# Substitutions in an antibody Fv and their predicted effects on binding a sensor domain

The target is the Adenylyl/Guanylyl and SMODS C-terminal sensor domain-containing protein, or possibly one domain of it.

Target (residues unprefixed): MAINWGPHFIVPSEVAKTFSGIVVLRENFDETLLRKELETLSLSGAILKVTNPWYYRRKNTDTWIKVGESEDREENFPVRWDTSTLENGLYEVLGRMHVLVKKGKEEKIIARQSIVEVTVKNAK

Starting Fv (heavy chain H: and light chain L:, each numbered sequentially): VH: QVQLQQSGTELVMPGASVKMSCKASGYTFTSYRIHWVKQRPGQGLEWIGSISTSSGKTSHNEKFKGKATLTVDESSSTAYMQLSSLTSEDSAVYFCSRFAIIPYGEGYWGQGTSVTVSS VL: DIVLTQSPAILSVSPGERVSFSCRASQNVNVVLHWYQQRTNESPRLIIKYATLSVSGIPSRFSGSGSGTDFTLSINSVESEDIADYYCQQLQSSPYTFGGGTKLELK

A model of the two together, with the target as the first chain:
Amino acid sequence: MAINWGPHFIVPSEVAKTFSGIVVLRENFDETLLRKELETLSLSGAILKVTNPWYYRRKNTDTWIKVGESEDREENFPVRWDTSTLENGLYEVLGRMHVLVKKGKEEKIIARQSIVEVTVKNAK
Amino acid sequence: QVQLQQSGTELVMPGASVKMSCKASGYTFTSYRIHWVKQRPGQGLEWIGSISTSSGKTSHNEKFKGKATLTVDESSSTAYMQLSSLTSEDSAVYFCSRFAIIPYGEGYWGQGTSVTVSS
Amino acid sequence: DIVLTQSPAILSVSPGERVSFSCRASQNVNVVLHWYQQRTNESPRLIIKYATLSVSGIPSRFSGSGSGTDFTLSINSVESEDIADYYCQQLQSSPYTFGGGTKLELK
């Protein structure tokens, strides 16, 4: 299986795919694979910043709504998504990881993203 | 093999301070926070707080602000907790831990440091 | 703070019986709840993570269920080595609180 450095949306089970209330979104991030990719791109300079913006939208709609973003690698980039006022139904959740790398005097950004379908089901 | 090795038993007087250690091995120390947990006999487990091993920034349970001071030494892969102004309420076993914060993650615990505050 | 209430405080069962431990959260934690086993004079040991996920090295007789605010740990055939205290922990929101524990005894 081809493996990349991220983002890998964490979905542990079918129970975890149905959400309500405040949802903590997290991502897996593989720095070893990132550094290998950077080497092949001739971007082996310092990693200056890693950020992880999250977005959602109702399934079959076009507009992404930003949830938030995190730089906290040690907690797997947690972002709190309040679903309590959303209509129940199918949503898509997009996670992006932006990596800022120094190349000489320049700064370069590489990014990856992942989209997952989830169900919002608030009580009542 | 991931291991969290804690310092030994402490017998201390009321009003004093104690500093205990948690040495990590078998993984990249700066990739995971270290959490601290208190256990008094018959009282269960209480989360004290955690520390970022890469930045030194802390998060505390409000109950333990002012009581517990968390630090790290990255060069020795060691986390520390200092307890100040000790009373009998501080007599407990104290654990350091790396929590399983994602479904793929694993949790690891030190063996505990016993602190007895005698008067 | 999210309060985790475990019940009962003590479970007394015979070897081979099925036993269930209850953990109730004061607020929705979705599935971000772990179960730990702690034998006398030992560190806590993670036995179930994220409400239902198995942990490597833990006997298959241990299972977890639930989501939201109500969670259950089950042992489908209790063995003598299972004598321990059992704790739930939520990692939905800091502070990352634990339940008060349930002691498992054998008759």

Every structure and outcome described here comes from computation, not from experiment.

## Round 1: H:P103T and L:S93W

H:Pro103, in CDR-H3, rests against Ile10, while L:Ser93, in CDR-L3, only grazes Arg80. The double variant's predicted affinity falls sharply, and the starting design remains the running best. No reliable bound structure emerges. Losing proline may loosen the loop, or tryptophan may be too bulky.

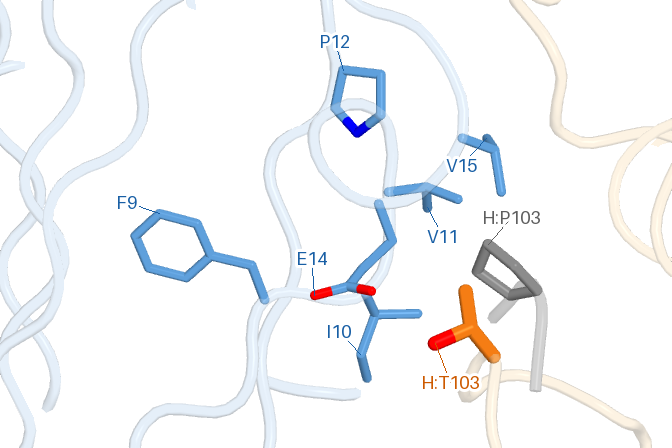
H:P103T near Ile10 and Val11, with the old side chain gray, the new one orange and target residues blue. Only one of the repeated predictions is pictured each time, with dashes for its possible hydrogen bonds; some don't hold up in repeat predictions, and the text doesn't count them.

## Round 2: H:I102S and L:V29I

H:Ile102 lies against Ile10 and Asn76; L:Val29, in CDR-L1, has no lasting target contact. Once both substitutions are in the sequence, affinity is expected to be much lower. The binder cannot be placed with confidence. Serine is plausibly too short to cover Ile10, though L:V29I may contribute.

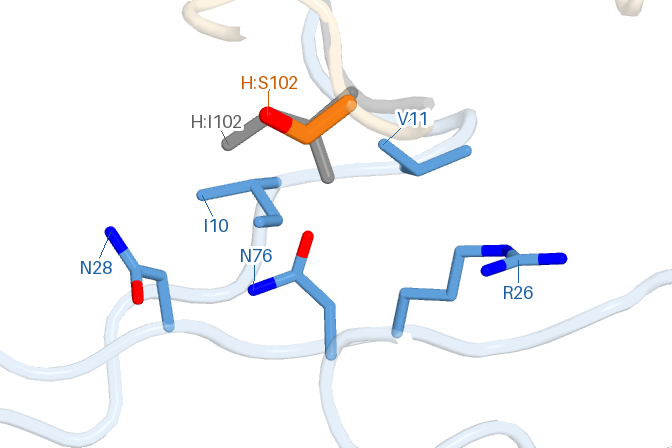
H:I102S with Ile10 and Asn76.

## Round 3: H:S52G and H:Y104R

H:Ser52, in CDR-H2, hydrogen-bonds to Glu74, and H:Tyr104, in CDR-H3, leans on Ile10. Taken together, these substitutions appear to favor predicted binding, and both enter the running best.

H:Arg104 forms a salt bridge with Glu14. H:Gly52 hardly meets Glu74, but H:Ser55 gains backbone and side-chain hydrogen bonds to it, while H:Ser54 loses its side-chain bond. The charge pairing, the rearranged serines or both could explain the gain.

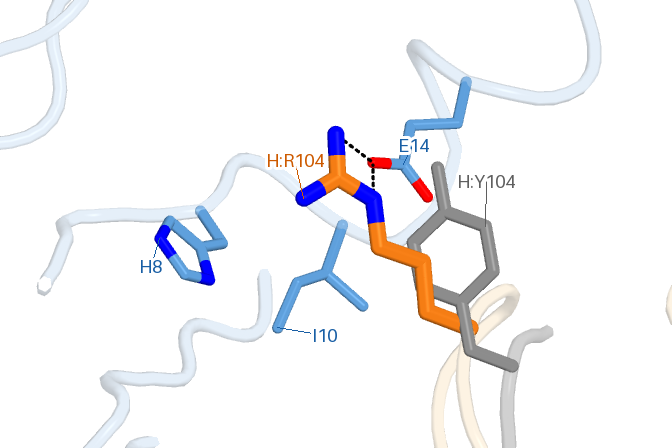
H:Y104R with His8, Ile10 and Glu14.

## Round 4: H:R33H and H:I102Y

H:Arg33, in CDR-H1, contacts Glu74 and forms a salt bridge with Glu75. H:Ile102 now sits against Arg26, Asn28 and Asn76. Predicted binding with this pair worsens greatly, with no trustworthy complex to inspect. Histidine is shorter than arginine and mostly uncharged, so it probably forfeits the bridge, and tyrosine's rigid ring may fit poorly.

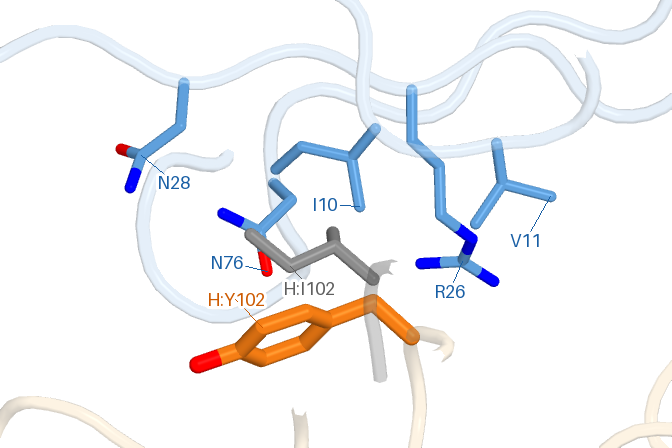
H:I102Y with Arg26, Asn28 and Asn76.

## Round 5: H:R104T and L:Y50P

H:Arg104 pairs with Glu14, and L:Tyr50, in CDR-L2, covers Val11 and Val15. The binder bearing both substitutions is predicted to engage the target less tightly than the running best does. H:Thr104 only brushes Ile10 and Glu14, and L:Pro50 keeps Val15 but loses Val11. Giving up either the salt bridge or the nonpolar cover could be costly.

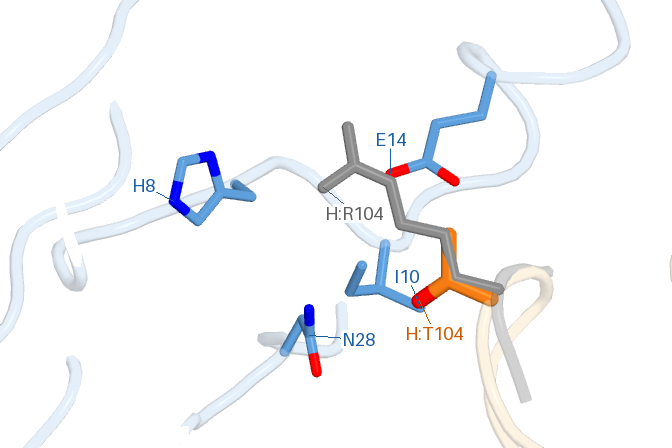
H:R104T with Ile10 and Glu14.

## Round 6: H:G52K and L:Y96W

H:Gly52 has slight contact with Glu74, as L:Tyr96, in CDR-L3, does with Arg26 and Glu75. Bearing these substitutions, the binder is modelled to bind with about unchanged strength, and neither is kept.

H:Lys52 bridges to Asp72 and lies along Glu74, while L:Trp96 makes no lasting contact. Glu74 gains hydrogen bonds from H:Arg33, H:Thr53 and H:Ser54, but loses those from H:Ser55 and its packing with H:Arg33. The exchanges may cancel out.

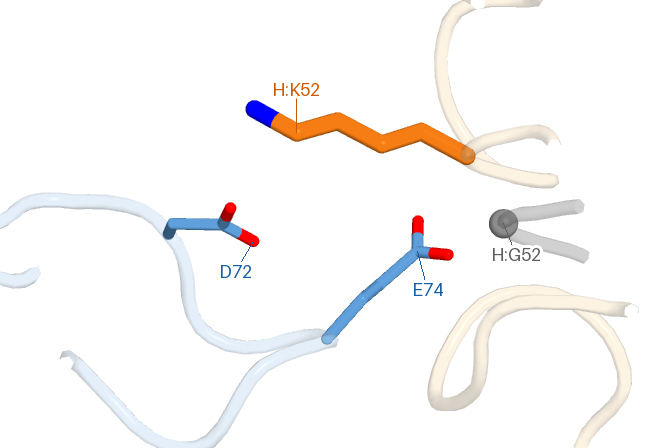
H:G52K with Asp72 and Glu74.

## Round 7: H:S31P and H:G52L

H:Ser31, in CDR-H1, skims Arg73, and H:Gly52 skims Glu74. This variant's computed affinity decreases steeply. Both new side chains press against Glu74, which loses its packing with H:Arg33 and its backbone hydrogen bonds with H:Ser54 and H:Ser55. Nonpolar groups seem to displace the glutamate's polar partners without the compensating charge that lysine offered.

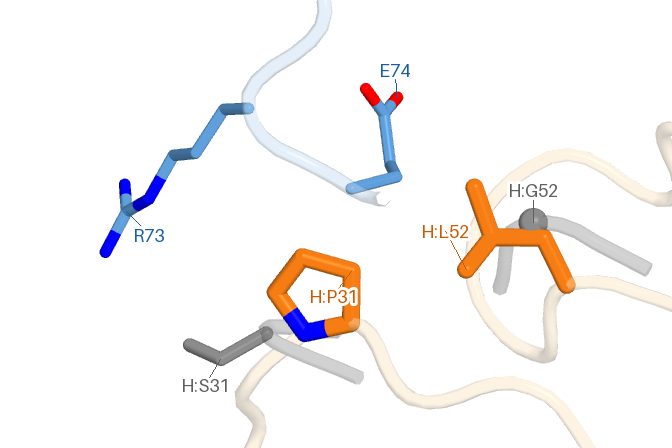
H:S31P and H:G52L with Arg73 and Glu74.

## Round 8: H:I101F and H:G105Q

In CDR-H3, H:Ile101 rests on Arg26 and H:Gly105 has no regular target contact. With both substitutions in place, predicted affinity is higher, and this becomes the running best.

H:Phe101 stays against Arg26, and H:Gln105 adds a hydrogen bond to Asn76. Aromatic rings interact well with arginine's flat, charged end, so the phenylalanine may help, as may the new bond.

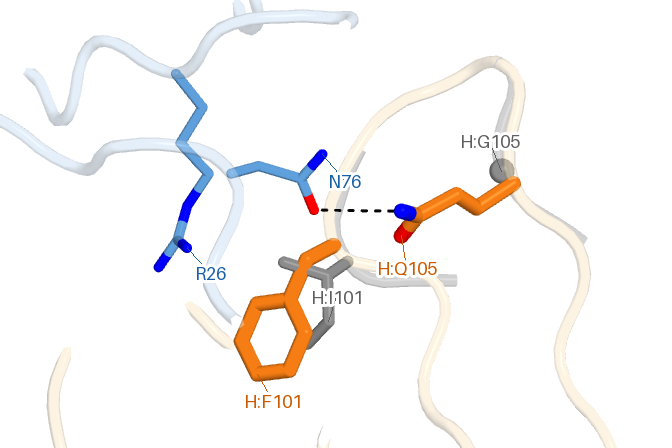
H:I101F and H:G105Q with Arg26 and Asn76.

## Round 9: H:I102F and H:R104F

H:Ile102 contacts Val11, Arg26, Asn28 and Asn76. H:Arg104 hydrogen-bonds to His8 and bridges to Glu14. Together, the two phenylalanines appear to strongly disfavor binding in the prediction, which finds no convincing binding mode. Phenylalanine can make neither of arginine's polar interactions, and a ring may again be awkward at H:102.

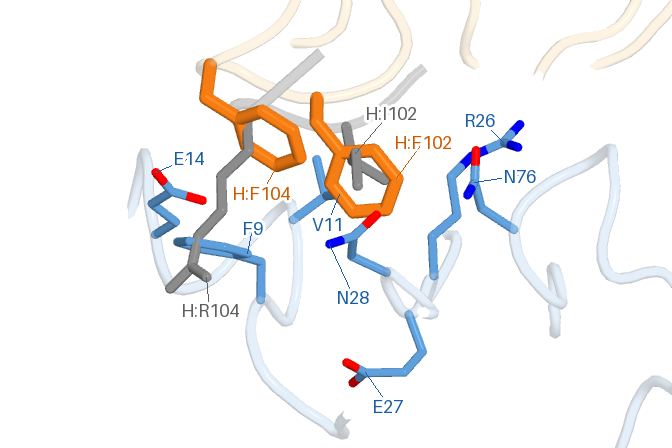
H:I102F and H:R104F with Val11, Glu14, Arg26, Asn28 and Asn76.

## Round 10: H:R104P and L:Y96L

H:Arg104 holds His8 and Glu14, while L:Tyr96 just reaches Arg26. Modelled binding with these substitutions worsens markedly. Neither new residue keeps a stable target contact. The lost arginine interactions are a likely cause, perhaps compounded by proline constraining the loop or leucine filling less space than tyrosine.

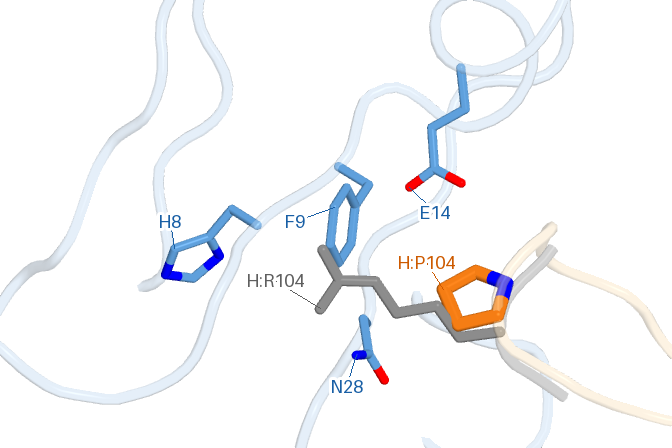
H:R104P with His8 and Glu14.

## Round 11: H:S31R and L:S93R

H:Ser31 lightly touches Arg73 and Glu74, and L:Ser93 lightly touches Arg80. The binder bearing both arginines is expected to engage the target about as tightly as the running best, which stays in place. H:Arg31 lies near the like-charged Arg73, and L:Arg93 still only grazes Arg80. Neither finds an acidic partner, and any repulsion appears small.

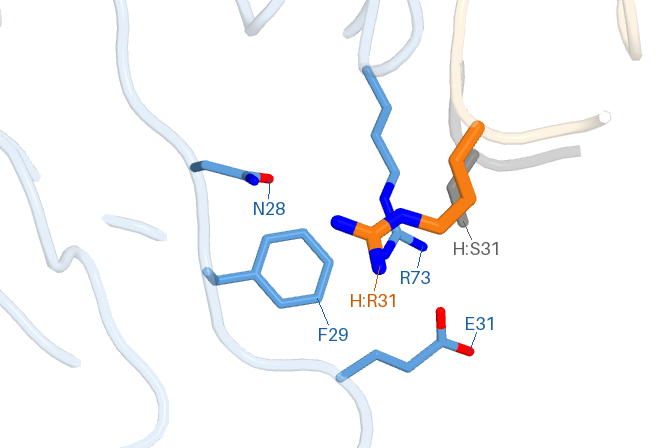
H:S31R with Glu31 and Arg73.

## Round 12: H:T53L and H:Q105M

H:Thr53, in CDR-H2, makes a backbone hydrogen bond with Glu74, and H:Gln105 bonds to Asn76. Carrying this pair, the binder is predicted to bind with similar strength, so the pair is not adopted. Both bonds give way to glancing contacts, suggesting that neither is essential and that H:Phe101 may account for more of round 8's gain.

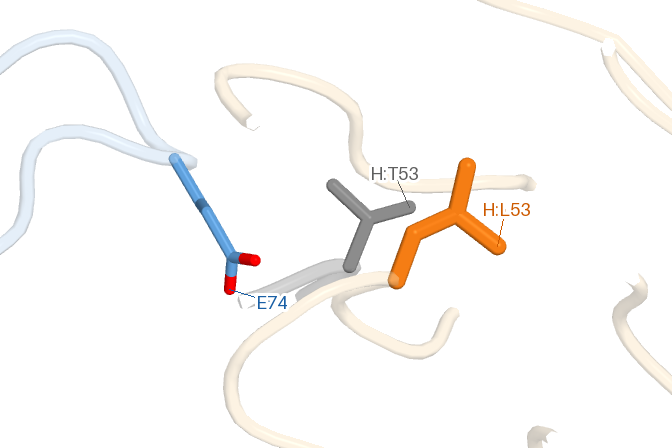
H:T53L with Glu74.

## Round 13: H:S55T and L:N30S

H:Ser55, in CDR-H2, hydrogen-bonds to Glu74. L:Asn30, in CDR-L1, bonds to the backbone of Ser20 and Ile22. The variant's predicted affinity decreases.

H:Thr55 scarcely meets Glu74, although H:Ser54 regains a bond to it, and L:Ser30 merely brushes Phe19. Serine probably lacks asparagine's reach, while threonine's extra methyl may disturb the fit around Glu74.

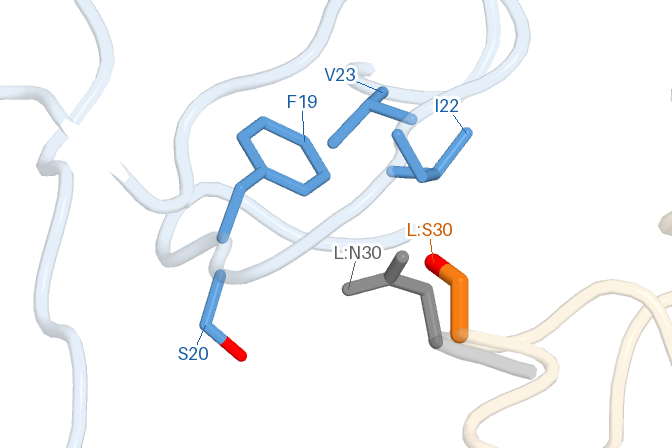
L:N30S with Phe19, Ser20 and Ile22.

## Round 14: H:H35R and H:T53L

H:His35, in CDR-H1, has no consistent target contact, and H:Thr53 has its backbone bond with Glu74. Once these substitutions are in, affinity is computed to be higher, and both join the running best.

H:Arg35 forms a salt bridge with Glu75, while H:Leu53 only skims Glu74. H:Phe101 gains contact with Glu75, and H:Ile102 trades Val11, Arg26 and Asn76 for Ile10. Since H:T53L was part of a neutral pair in round 12, the new bridge is the likelier explanation, though H:H35R is not tested alone.

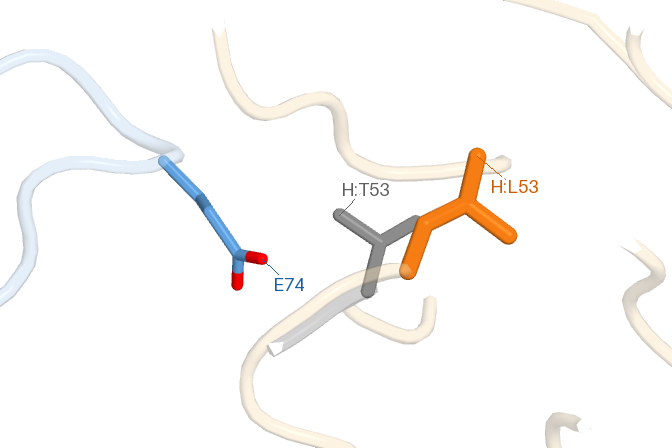
H:T53L with Glu74.

## Round 15: H:S55K and L:N30D

H:Ser55 still bonds to Glu74, and L:Asn30 to the backbone of Ser20 and Ile22. Taken as a pair, these substitutions appear to heavily disfavor modelled binding, leaving the binder's position unresolved. Aspartate has asparagine's shape but cannot donate hydrogen bonds to backbone carbonyls. Lysine, despite its suitable charge, may be too long to replace serine.

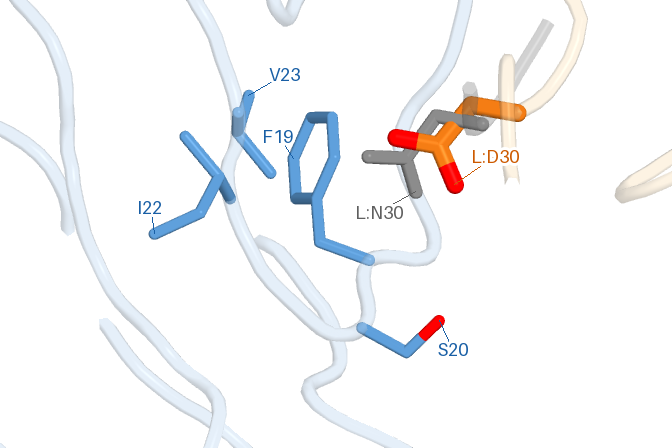
L:N30D with Ser20 and Ile22.

## Round 16: H:F29L and H:I102R

H:Phe29, in CDR-H1, makes no persistent target contact; H:Ile102 nestles against Ile10 and Asn28. Predicted binding with the pair holds, and the running best is unchanged.

H:Leu29 also stays clear of the target. H:Arg102 keeps Ile10 and bridges to Glu14, and H:Pro103 gains contact with Val15. Arginine's flexible hydrocarbon stem may mimic isoleucine in a way that serine and the aromatic rings cannot.

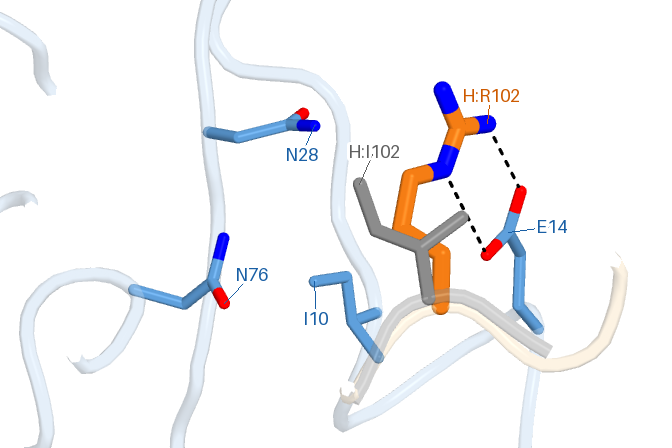
H:I102R with Ile10, Glu14 and Asn28.

## Round 17: L:L53F and L:L91G

L:Leu53, in CDR-L2, grazes Glu14, and L:Leu91, in CDR-L3, grazes Arg26. The binder bearing both is predicted to engage the target less tightly than the running best does.

L:Phe53 settles against Val15, but L:Gly91 has no lasting contact. H:Arg35 loses its bridge to Glu75, and H:Ile102 leaves Asn28. L:Leu91 may therefore brace the neighboring heavy-chain loops, though L:L53F could instead be shifting the binder.

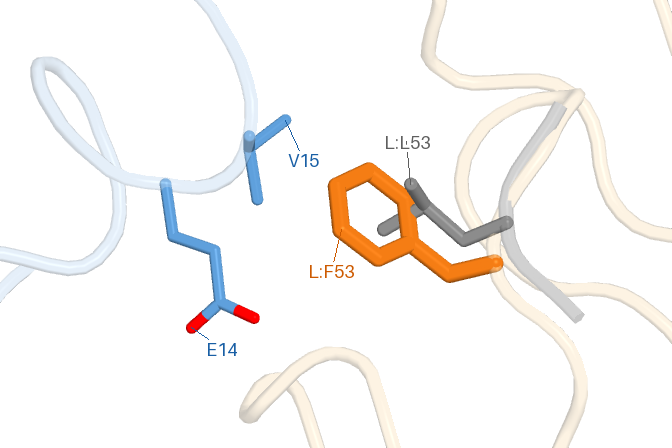
L:L53F with Glu14 and Val15.

## The overall best design

The design from round 14 is best overall, with a confidently modelled interface and far stronger predicted binding than the start. It carries H:H35R, H:S52G, H:T53L, H:I101F, H:Y104R and H:G105Q.

Final sequence: VH: QVQLQQSGTELVMPGASVKMSCKASGYTFTSYRIRWVKQRPGQGLEWIGSIGLSSGKTSHNEKFKGKATLTVDESSSTAYMQLSSLTSEDSAVYFCSRFAFIPRQEGYWGQGTSVTVSS VL: DIVLTQSPAILSVSPGERVSFSCRASQNVNVVLHWYQQRTNESPRLIIKYATLSVSGIPSRFSGSGSGTDFTLSINSVESEDIADYYCQQLQSSPYTFGGGTKLELK

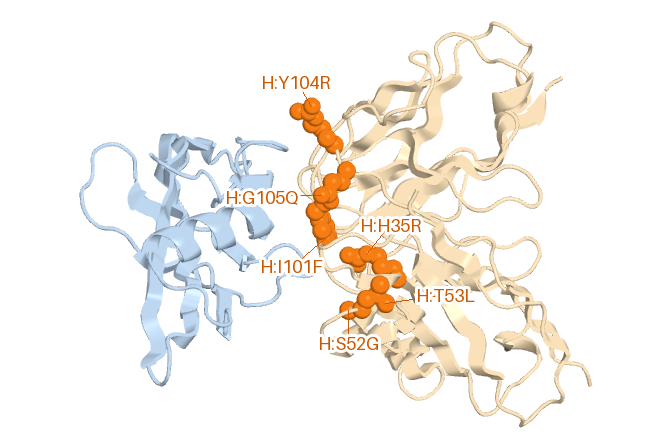
The whole final complex, with the target pale blue, the binder pale orange and side chains that differ from the start as orange spheres.

## What this target wants from a binder

Because substitutions came in pairs, preferences at single positions are inferences. At the acidic loop bearing Glu74 and Glu75, the predictions favor arginines at H:33 and H:35, small hydrogen-bonding serines at H:54 and H:55, and glycine at H:52, where lysine is also tolerated.

In CDR-H3, they favor an aromatic H:101 against Arg26, isoleucine or arginine at H:102 against Ile10, and proline at H:103. Arginine is preferred at H:104, although its earlier bridge to Glu14 is not among the final model's main contacts.

In the light chain, they favor keeping the amides of L:Asn28, L:Asn30 and L:Gln92, which bond to the target's backbone at Ser20 and Ile22, along with L:Tyr50 against Val15 and leucine at L:91.

The predictions argue against nonpolar crowding of Glu74 from H:31 and H:52, serine or aromatic rings at H:102, removing the charge at H:33 or H:104, and replacing H:Ser55 or L:Asn30.